The binder covered a largely helical surface of a GntR-family transcriptional regulator from the Terrabacteria group, together with neighbouring loops and strands. It was an antibody Fv, with heavy (HC) and light (LC) chains each numbered sequentially.

Target: MKQSLDHQRPIFQQIKETIEENILNDAFPEEERVPSTNEFAKMYRINPATAAKGINQLVDHGILYKKRGIGMFVCAGAKEVLLTQRKEEFYNRFIVPLKKEAQHLGITVNELKELLDKGEIK

Starting design: VH: QVQLQQSGPRLVRPSQTLSLTCAISGDSISKFRVFWSWIRQSPSRGLEWLGRTTPFGKSDNKYAVSVESRITVNPDTSRNQFTLQLNSVTPEDTALYYCARVNVTPGELFLFDYWGQGTLVTVSS VL: QSALTQPASVSGSPGQSITISCTGTSSDIGRHNYVHWYQQHPDKAPKVLLYEVNKRASGVSSRFSGSKSGNTASLTISGLQAEDQADYHCQSYASSEKYVFGGGTKLTVL

The two are predicted to dock like this:
């Protein structure tokens, strides 16, 4: 699904994130064609060079590939690579700081587990 | 230096459960960007991937369709090891079983870069 | 049977070059560069020889090279030596089956 752009963040990064989210939710299935650089540029009314920057990072990271004269495609295994990268990022950005603050406050690992069990995340 | 050391019984009777253990040294079962797998080898089928676990535990496991109804791979982070359980075995499950690490890093995607020594399991009465 | 097709055996004399083929489909070898080769000596576990078509694992001689064309990957061993006598396995990835292996090729050095 398309998302509106946040003008306070780099546009090329939002294009990259939009493609990643569509791969993760199966809107862009592995090994199937995705919109081209020009199609993304038209869709979001942005400079093709800006769209290309976001897309090329996904090519460099092994998420998309180009078939010359045919189009842009999701790599086999791209969803598994993205999930692995996102889970590692999740651990480093949220879990590590959480554990460090818990240690500072004298919260044990068992107490931390109990806090996570409180209420459900909506 | 990463090493995978296998253990477990070499003879299993038909209908019983095959159980093998892979102990990891020089690396961590919790390491991101690698998966931990079981593979078996027989003259009739060659090398055959069976299943794998990830740092996020059993809920993230994937198994080969051919065995998915009978297989469980169990990570054990406290002992830095993982196990294979294959239920309801038949003589067709007789094979040389390997544990192996799978790389999930761009440039080395889906490469089995370290292997255990292998365990020949015979399923026979 | 194996998802990837290899010849059951290949032979060559010392000093010769030999090539082992690995044929898949447009959904695996024909689609991407996730093509890996393993060398397995008798009573030993497989070990990485080549990865991503043509990259050599650490310590692997430049006598080993890889390529692919269409749905077929190839392992070439130049300057064949006695210690090259082993089984050689190719491996790839398919989204539906995940990790797929060839049936293996026994190389005999005459």
């Amino acid at each position: 699904m398309k998302q509106s752009l946040d003008h306070q963040r780099p546009i090329f990064q939002q294009i990259k994130e939009t493609i990643e989210e569509n791969i993760l939710n199966d809107a862009f299935p592995e090994e199937e064609r995705v919109p081209s650089t020009n199609e993304f540029a038209k869709m979001y009314r942005i400079n093709p060079a800006t769209a290309a920057k976001g897309i090329n990072q996904l090519v460099d990271h092994g998420i998309l590939y180009k078939k010359r004269g045919i189009g842009m495609f999701v790599c086999a295994g791209a969803k598994e690579v993205l999930l692995t990268q996102r889970k590692e990022e999740f651990y480093n950005r949220f879990i590590v700081p959480l554990k460090k603050e818990a240690q500072h406050l004298g919260i044990t690992v068992n107490e931390l587990k109990e806090l996570l069990d409180k209420g459900e995340i909506k | 230096q990463v090493q995978l050391q296998q253990s477990g019984p070499r003879l299993v009777r038909p209908s019983q459960t095959l159980s093998l253990t892979c102990a990891i040294s020089g690396d961590s079962i919790s390491k991101f960007r690698v998966f931990w797998s079981w593979i078996r080898q027989s003259p009739s089928r060659g090398l055959e991937w069976l299943g794998r676990t990830t740092p996020f535990g059993k809920s993230d496991n994937k198994y080969a369709v051919s065995v998915e109804s009978r297989i469980t791979v169990n990570p054990d982070t406290s002992r830095n090891q993982f196990t294979l359980q294959l239920n309801s075995v038949t003589p067709e499950d007789t094979a040389l079983y390997y544990c192996a690490r799978v790389n999930v890093t761009p440039g080395e995607l889906f490469l089995f870069d370290y292997w255990g020594q292998g365990t020949l399991v015979t399923v026979s009465s | 049977q194996s998802a990837l097709t290899q010849p059951a055996s290949v032979s060559g004399s010392p000093g010769q070059s030999i090539t082992i083929s690995c044929t898949g489909t447009s959904s695996d070898i024909g689609r991407h560069n996730y093509v890996h080769w393993y060398q397995q000596h008798p009573d030993k576990a497989p070990k990485v020889l080549l990865y991503e078509v043509n990259k050599r694992a650490s310590g692997v001689s430049s006598r080993f090279s890889g390529s692919k064309s269409g749905n077929t990957a190839s392992l070439t061993i130049s300057g064949l030596q006695a210690e090259d006598q082993a089984d050689y396995h190719c491996q790839s990835y398919a989204s539906s089956e995940k990790y797929v292996f060839g049936g293996g090729t026994k190389l005999t050095v005459l």

All structures and binding outcomes were computed, and none was tested experimentally. Binder residues carry an HC or LC prefix, and unprefixed residues belong to the target. Initially, HC lay along the helix bearing E80, V81, K87, E88 and Y91, while LC met E30, E31, Y65, A76 and G77.

The first variant carried LC H32Q, replacing a CDR-L1 histidine that only grazed A76. It was predicted to outperform the starting design and became the current lead. The glutamine rested against Y65 and C75 and hydrogen-bonded to the A76 backbone, suggesting that a flexible amide reached this patch more readily than the ring.

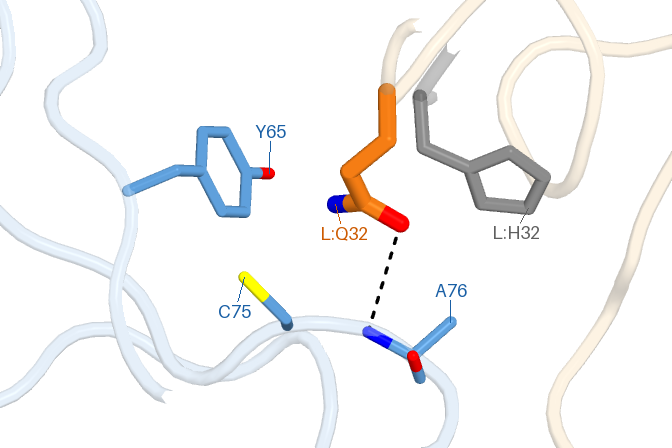
LC H32Q beside Y65, C75 and A76, with the old side chain gray, the new one orange and target residues blue. Throughout, dashed lines are the polar contacts of just the one model drawn; the discussion ignores those that don't recur across predictions.

HC F110K replaced a CDR-H3 phenylalanine that lay against G77 and V81. Modelled binding was far worse than that of the current lead. The variant could not be placed reliably, so its contacts were unknown. A charged lysine was probably ill suited to this nonpolar patch.

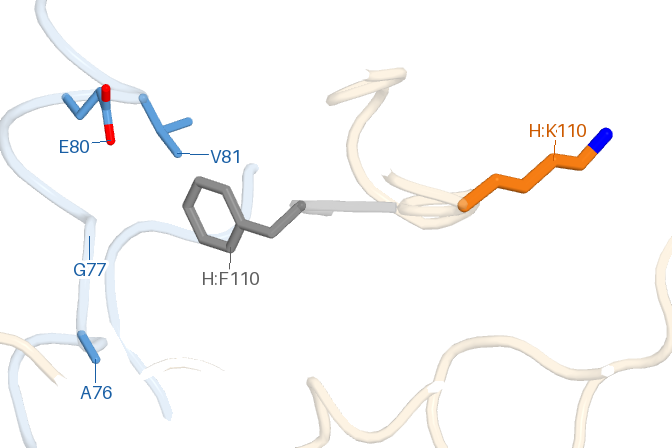
HC F110K laid onto the earlier design's pose, with A76, G77, E80 and V81.

HC F35L altered a CDR-H1 residue in contact with E80. Compared with the current lead, it was predicted to reduce affinity. Leucine still touched E80, so the contacts did not explain the loss, although the ring may have filled the space better.

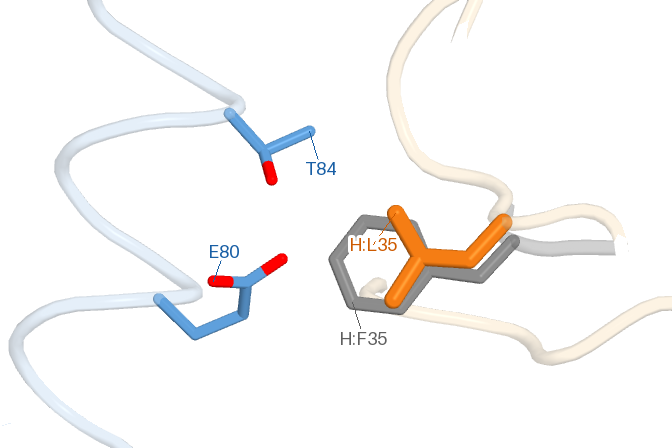
HC F35L shown with E80 and T84.

HC L109F enlarged a CDR-H3 side chain that sat against V81. In computed binding, it was a step backward from the current lead. The phenylalanine kept V81 and also reached H61 and G62, but its rigid bulk may have fitted less comfortably despite the wider contact.

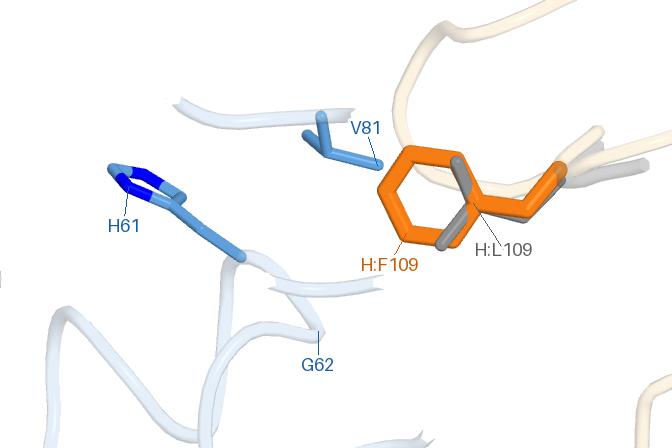
HC L109F shown with H61, G62 and V81.

HC S30E + HC T54S changed residues in CDR-H1 and CDR-H2, neither of which touched the target consistently. The pair was predicted to outperform the current lead and was carried forward. Neither new residue made steady contact, but HC L109 now reached G62, LC S27 hydrogen-bonded to E31, and LC R31 bonded to the E31 backbone. An indirect effect on loop positioning was plausible, and neither edit could be credited alone.

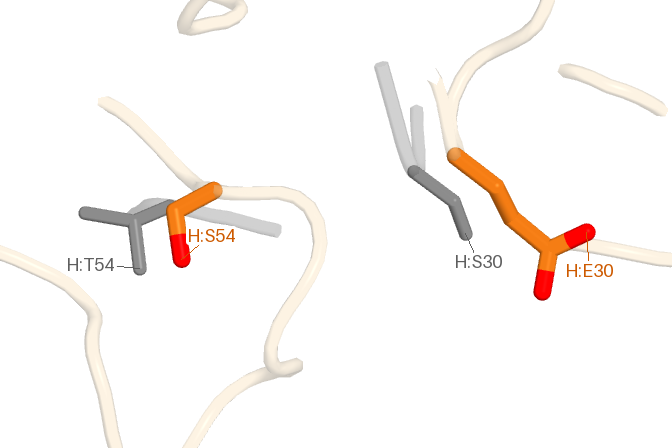
HC S30E + HC T54S, with no target residue near enough to draw.

LC Y93L replaced a CDR-L3 tyrosine that covered A76 and G77 and hydrogen-bonded to E80. Predicted binding was worse than that of the current lead. Leucine retained only A76, and the recently gained hydrogen bonds to E31 disappeared. HC K62 formed a salt bridge with E80, but the like-charged HC D60 also drew near it. The tyrosine probably served both to cover the loop and to give E80 a polar partner.

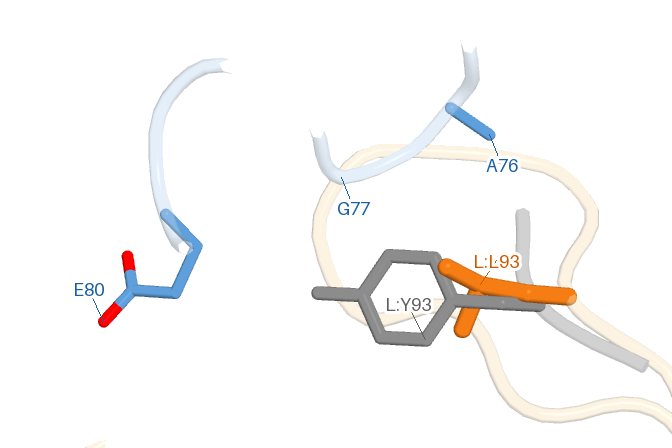
LC Y93L shown with A76, G77 and E80.

HC F56Q exchanged the CDR-H2 ring lying against K87 for an amide. It was predicted to reduce affinity sharply relative to the current lead. Glutamine still met K87, while HC L109 lost G62, HC F110 lost V81 and LC contacts shifted. A broad nonpolar face may have supported the lysine's hydrocarbon stem better.

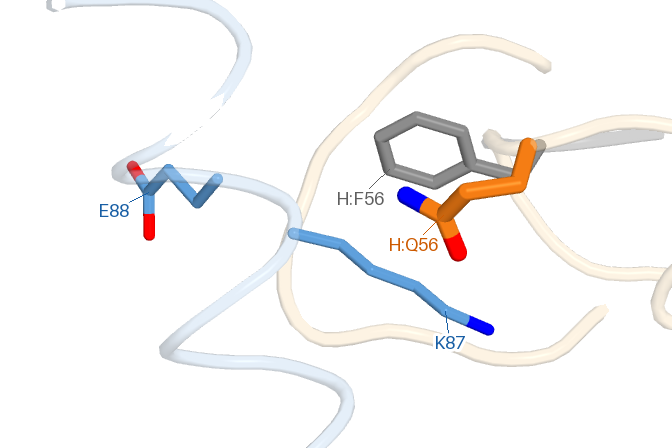
HC F56Q shown with K87 and E88.

HC F56E put a negative charge in place of the same ring on K87. In modelled binding, it was a large step backward from the current lead. Glutamate touched K87 without forming a salt bridge, the same CDR-H3 contacts were lost, and HC F35 left E80. Complementary charge apparently could not replace the ring.

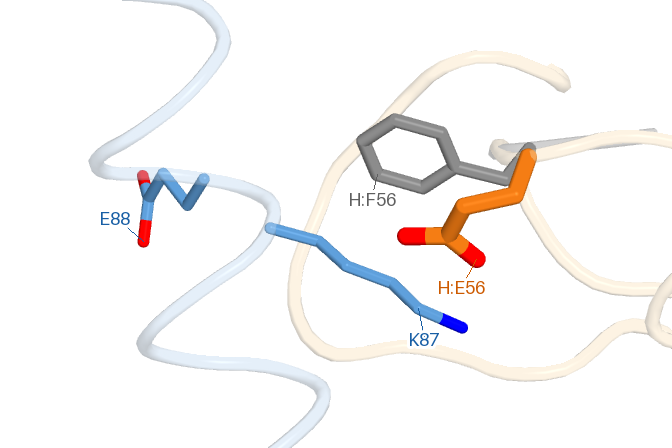
HC F56E shown with K87 and E88.

HC R33H + HC L109S replaced a CDR-H1 arginine that touched Q85 and formed a salt bridge with E88, along with the leucine on G62 and V81. The variant was predicted to fall far short of the current lead. Histidine only brushed T84 and E88, and serine scarcely reached V81, although nearby CDR-H3 residues gained contacts with V81 and H61. The lost charge pair, the lost nonpolar packing or both could have been responsible.

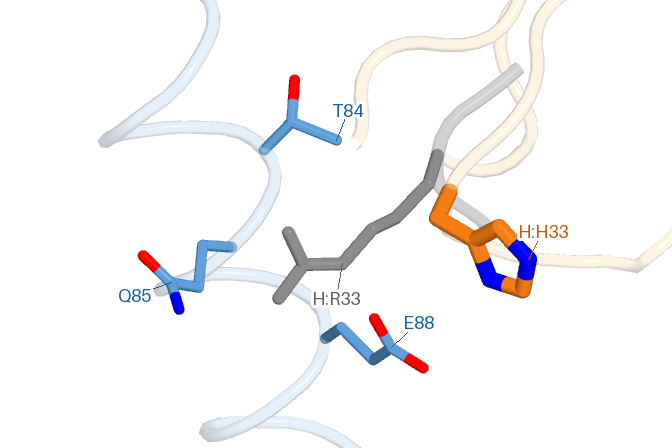
HC R33H shown with T84, Q85 and E88.

LC Q32Y revisited the glutamine introduced earlier, which by then touched only C75. Computed binding was far worse than that of the current lead. Tyrosine contacted Y65, C75 and A76 and hydrogen-bonded to E31 and the A76 backbone. Meanwhile, LC S27 and LC R31 lost their hydrogen bonds to E31, though the latter gained a salt bridge to it. The contacts did not readily explain so large a loss, but the ring may have displaced its neighbours.

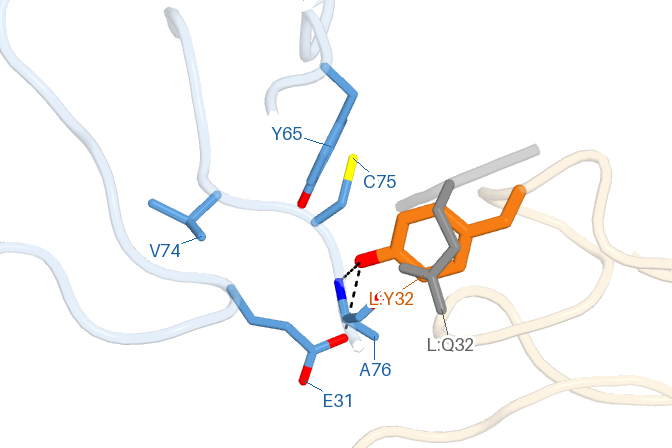
LC Q32Y shown with E31, Y65, V74, C75 and A76.

HC F32L + HC F56L removed two rings, the first against E88 and Y91 and the second against K87. Together they were predicted to lower affinity greatly compared with the current lead. The leucines kept E88 and K87, respectively, but HC L32 did not reach Y91. Reduced aromatic packing was a possible cause, which this variant alone could not assign to either position.

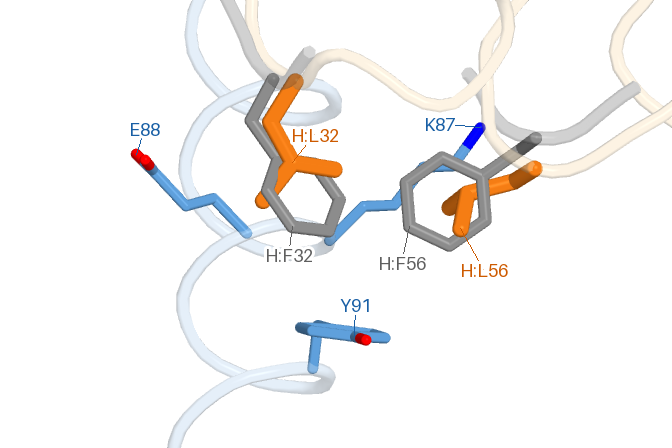
HC F32L + HC F56L shown with K87, E88 and Y91.

HC R33N shortened the side chain that contacted Q85 and paired with E88. For predicted binding, it was a setback from the current lead. Asparagine made only glancing contact with T84, which suggested that this position benefited from arginine's reach and positive charge.

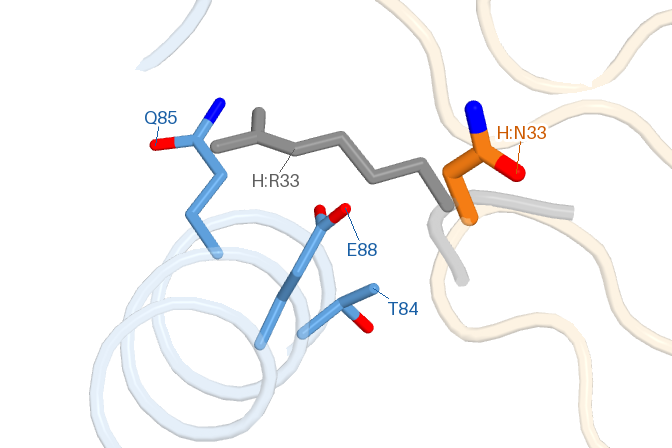
HC R33N shown with T84, Q85 and E88.

HC F32L, now made alone, replaced the CDR-H1 ring on E88 and Y91. It was predicted to roughly match the current lead and was not retained. Leucine kept both contacts, and HC F56 additionally reached E88. The earlier double variant's loss therefore probably arose from HC F56L or from the combination.

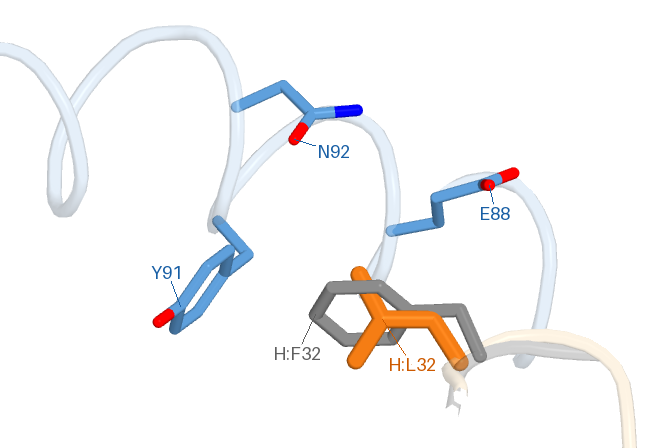
HC F32L shown with E88, Y91 and N92.

LC D28V replaced a CDR-L1 aspartate that had no lasting target contact. Modelled binding was better than that of the current lead, and the edit was kept. Valine made no steady contact either, but the LC G30 backbone hydrogen-bonded to Y65 and LC R31 settled against the same ring. LC S27 and LC R31 gave up hydrogen bonds to E31, with the serine resting against it instead. The edit may have reshaped the loop toward Y65.

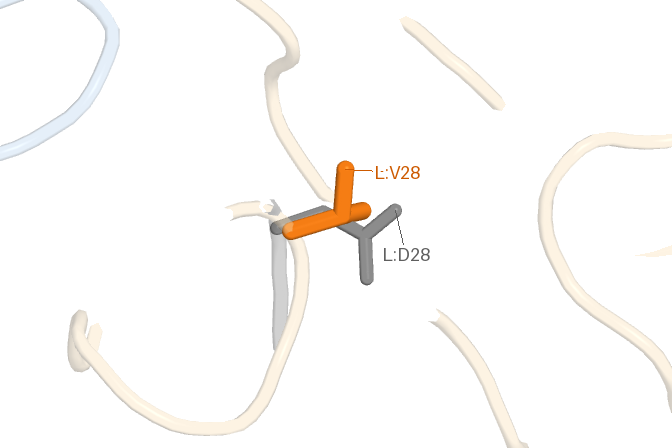
LC D28V, with no target residue near enough to draw.

The best design overall was HC S30E + HC T54S + LC D28V + LC H32Q. It was predicted to bind far better than the starting design, and its interface was modelled with confidence.

Final design: VH: QVQLQQSGPRLVRPSQTLSLTCAISGDSIEKFRVFWSWIRQSPSRGLEWLGRTSPFGKSDNKYAVSVESRITVNPDTSRNQFTLQLNSVTPEDTALYYCARVNVTPGELFLFDYWGQGTLVTVSS VL: QSALTQPASVSGSPGQSITISCTGTSSVIGRQNYVHWYQQHPDKAPKVLLYEVNKRASGVSSRFSGSKSGNTASLTISGLQAEDQADYHCQSYASSEKYVFGGGTKLTVL

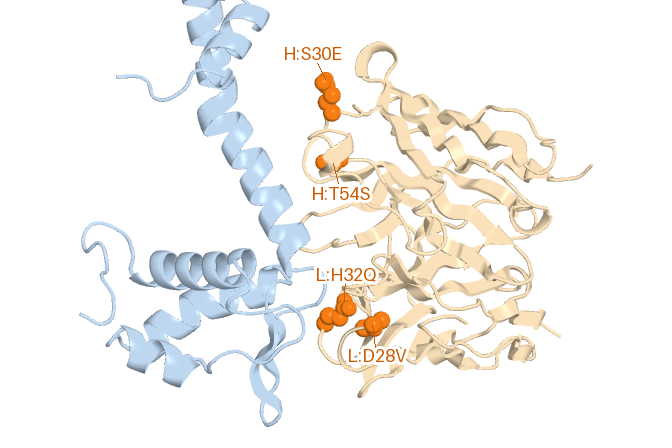
The final complex, with the target pale blue, the binder pale orange and side chains that differ from the start as orange spheres.

Along the target helix, the predictions favored aromatic rings at HC F35 on E80, HC F56 on K87 and HC F110 on G77 and V81, plus a long cation at HC R33 for E88. Leucine was preferred to phenylalanine at HC 109, whereas HC 32 accepted either when changed alone. Salt bridges from HC R52 to E80 and HC D60 to K87 persisted but were never probed. Over the adjoining loops and strands, the models favored LC Y93, with its ring and hydroxyl, and a modest amide at LC 32 beside C75. Gains also came from loop positions outside direct contact.

The predictions argued against placing lysine on the G77 and V81 patch, trading the ring at HC 56 for a polar side chain, shortening HC R33, or adding bulk at HC 109 or LC 32 merely to gain contacts.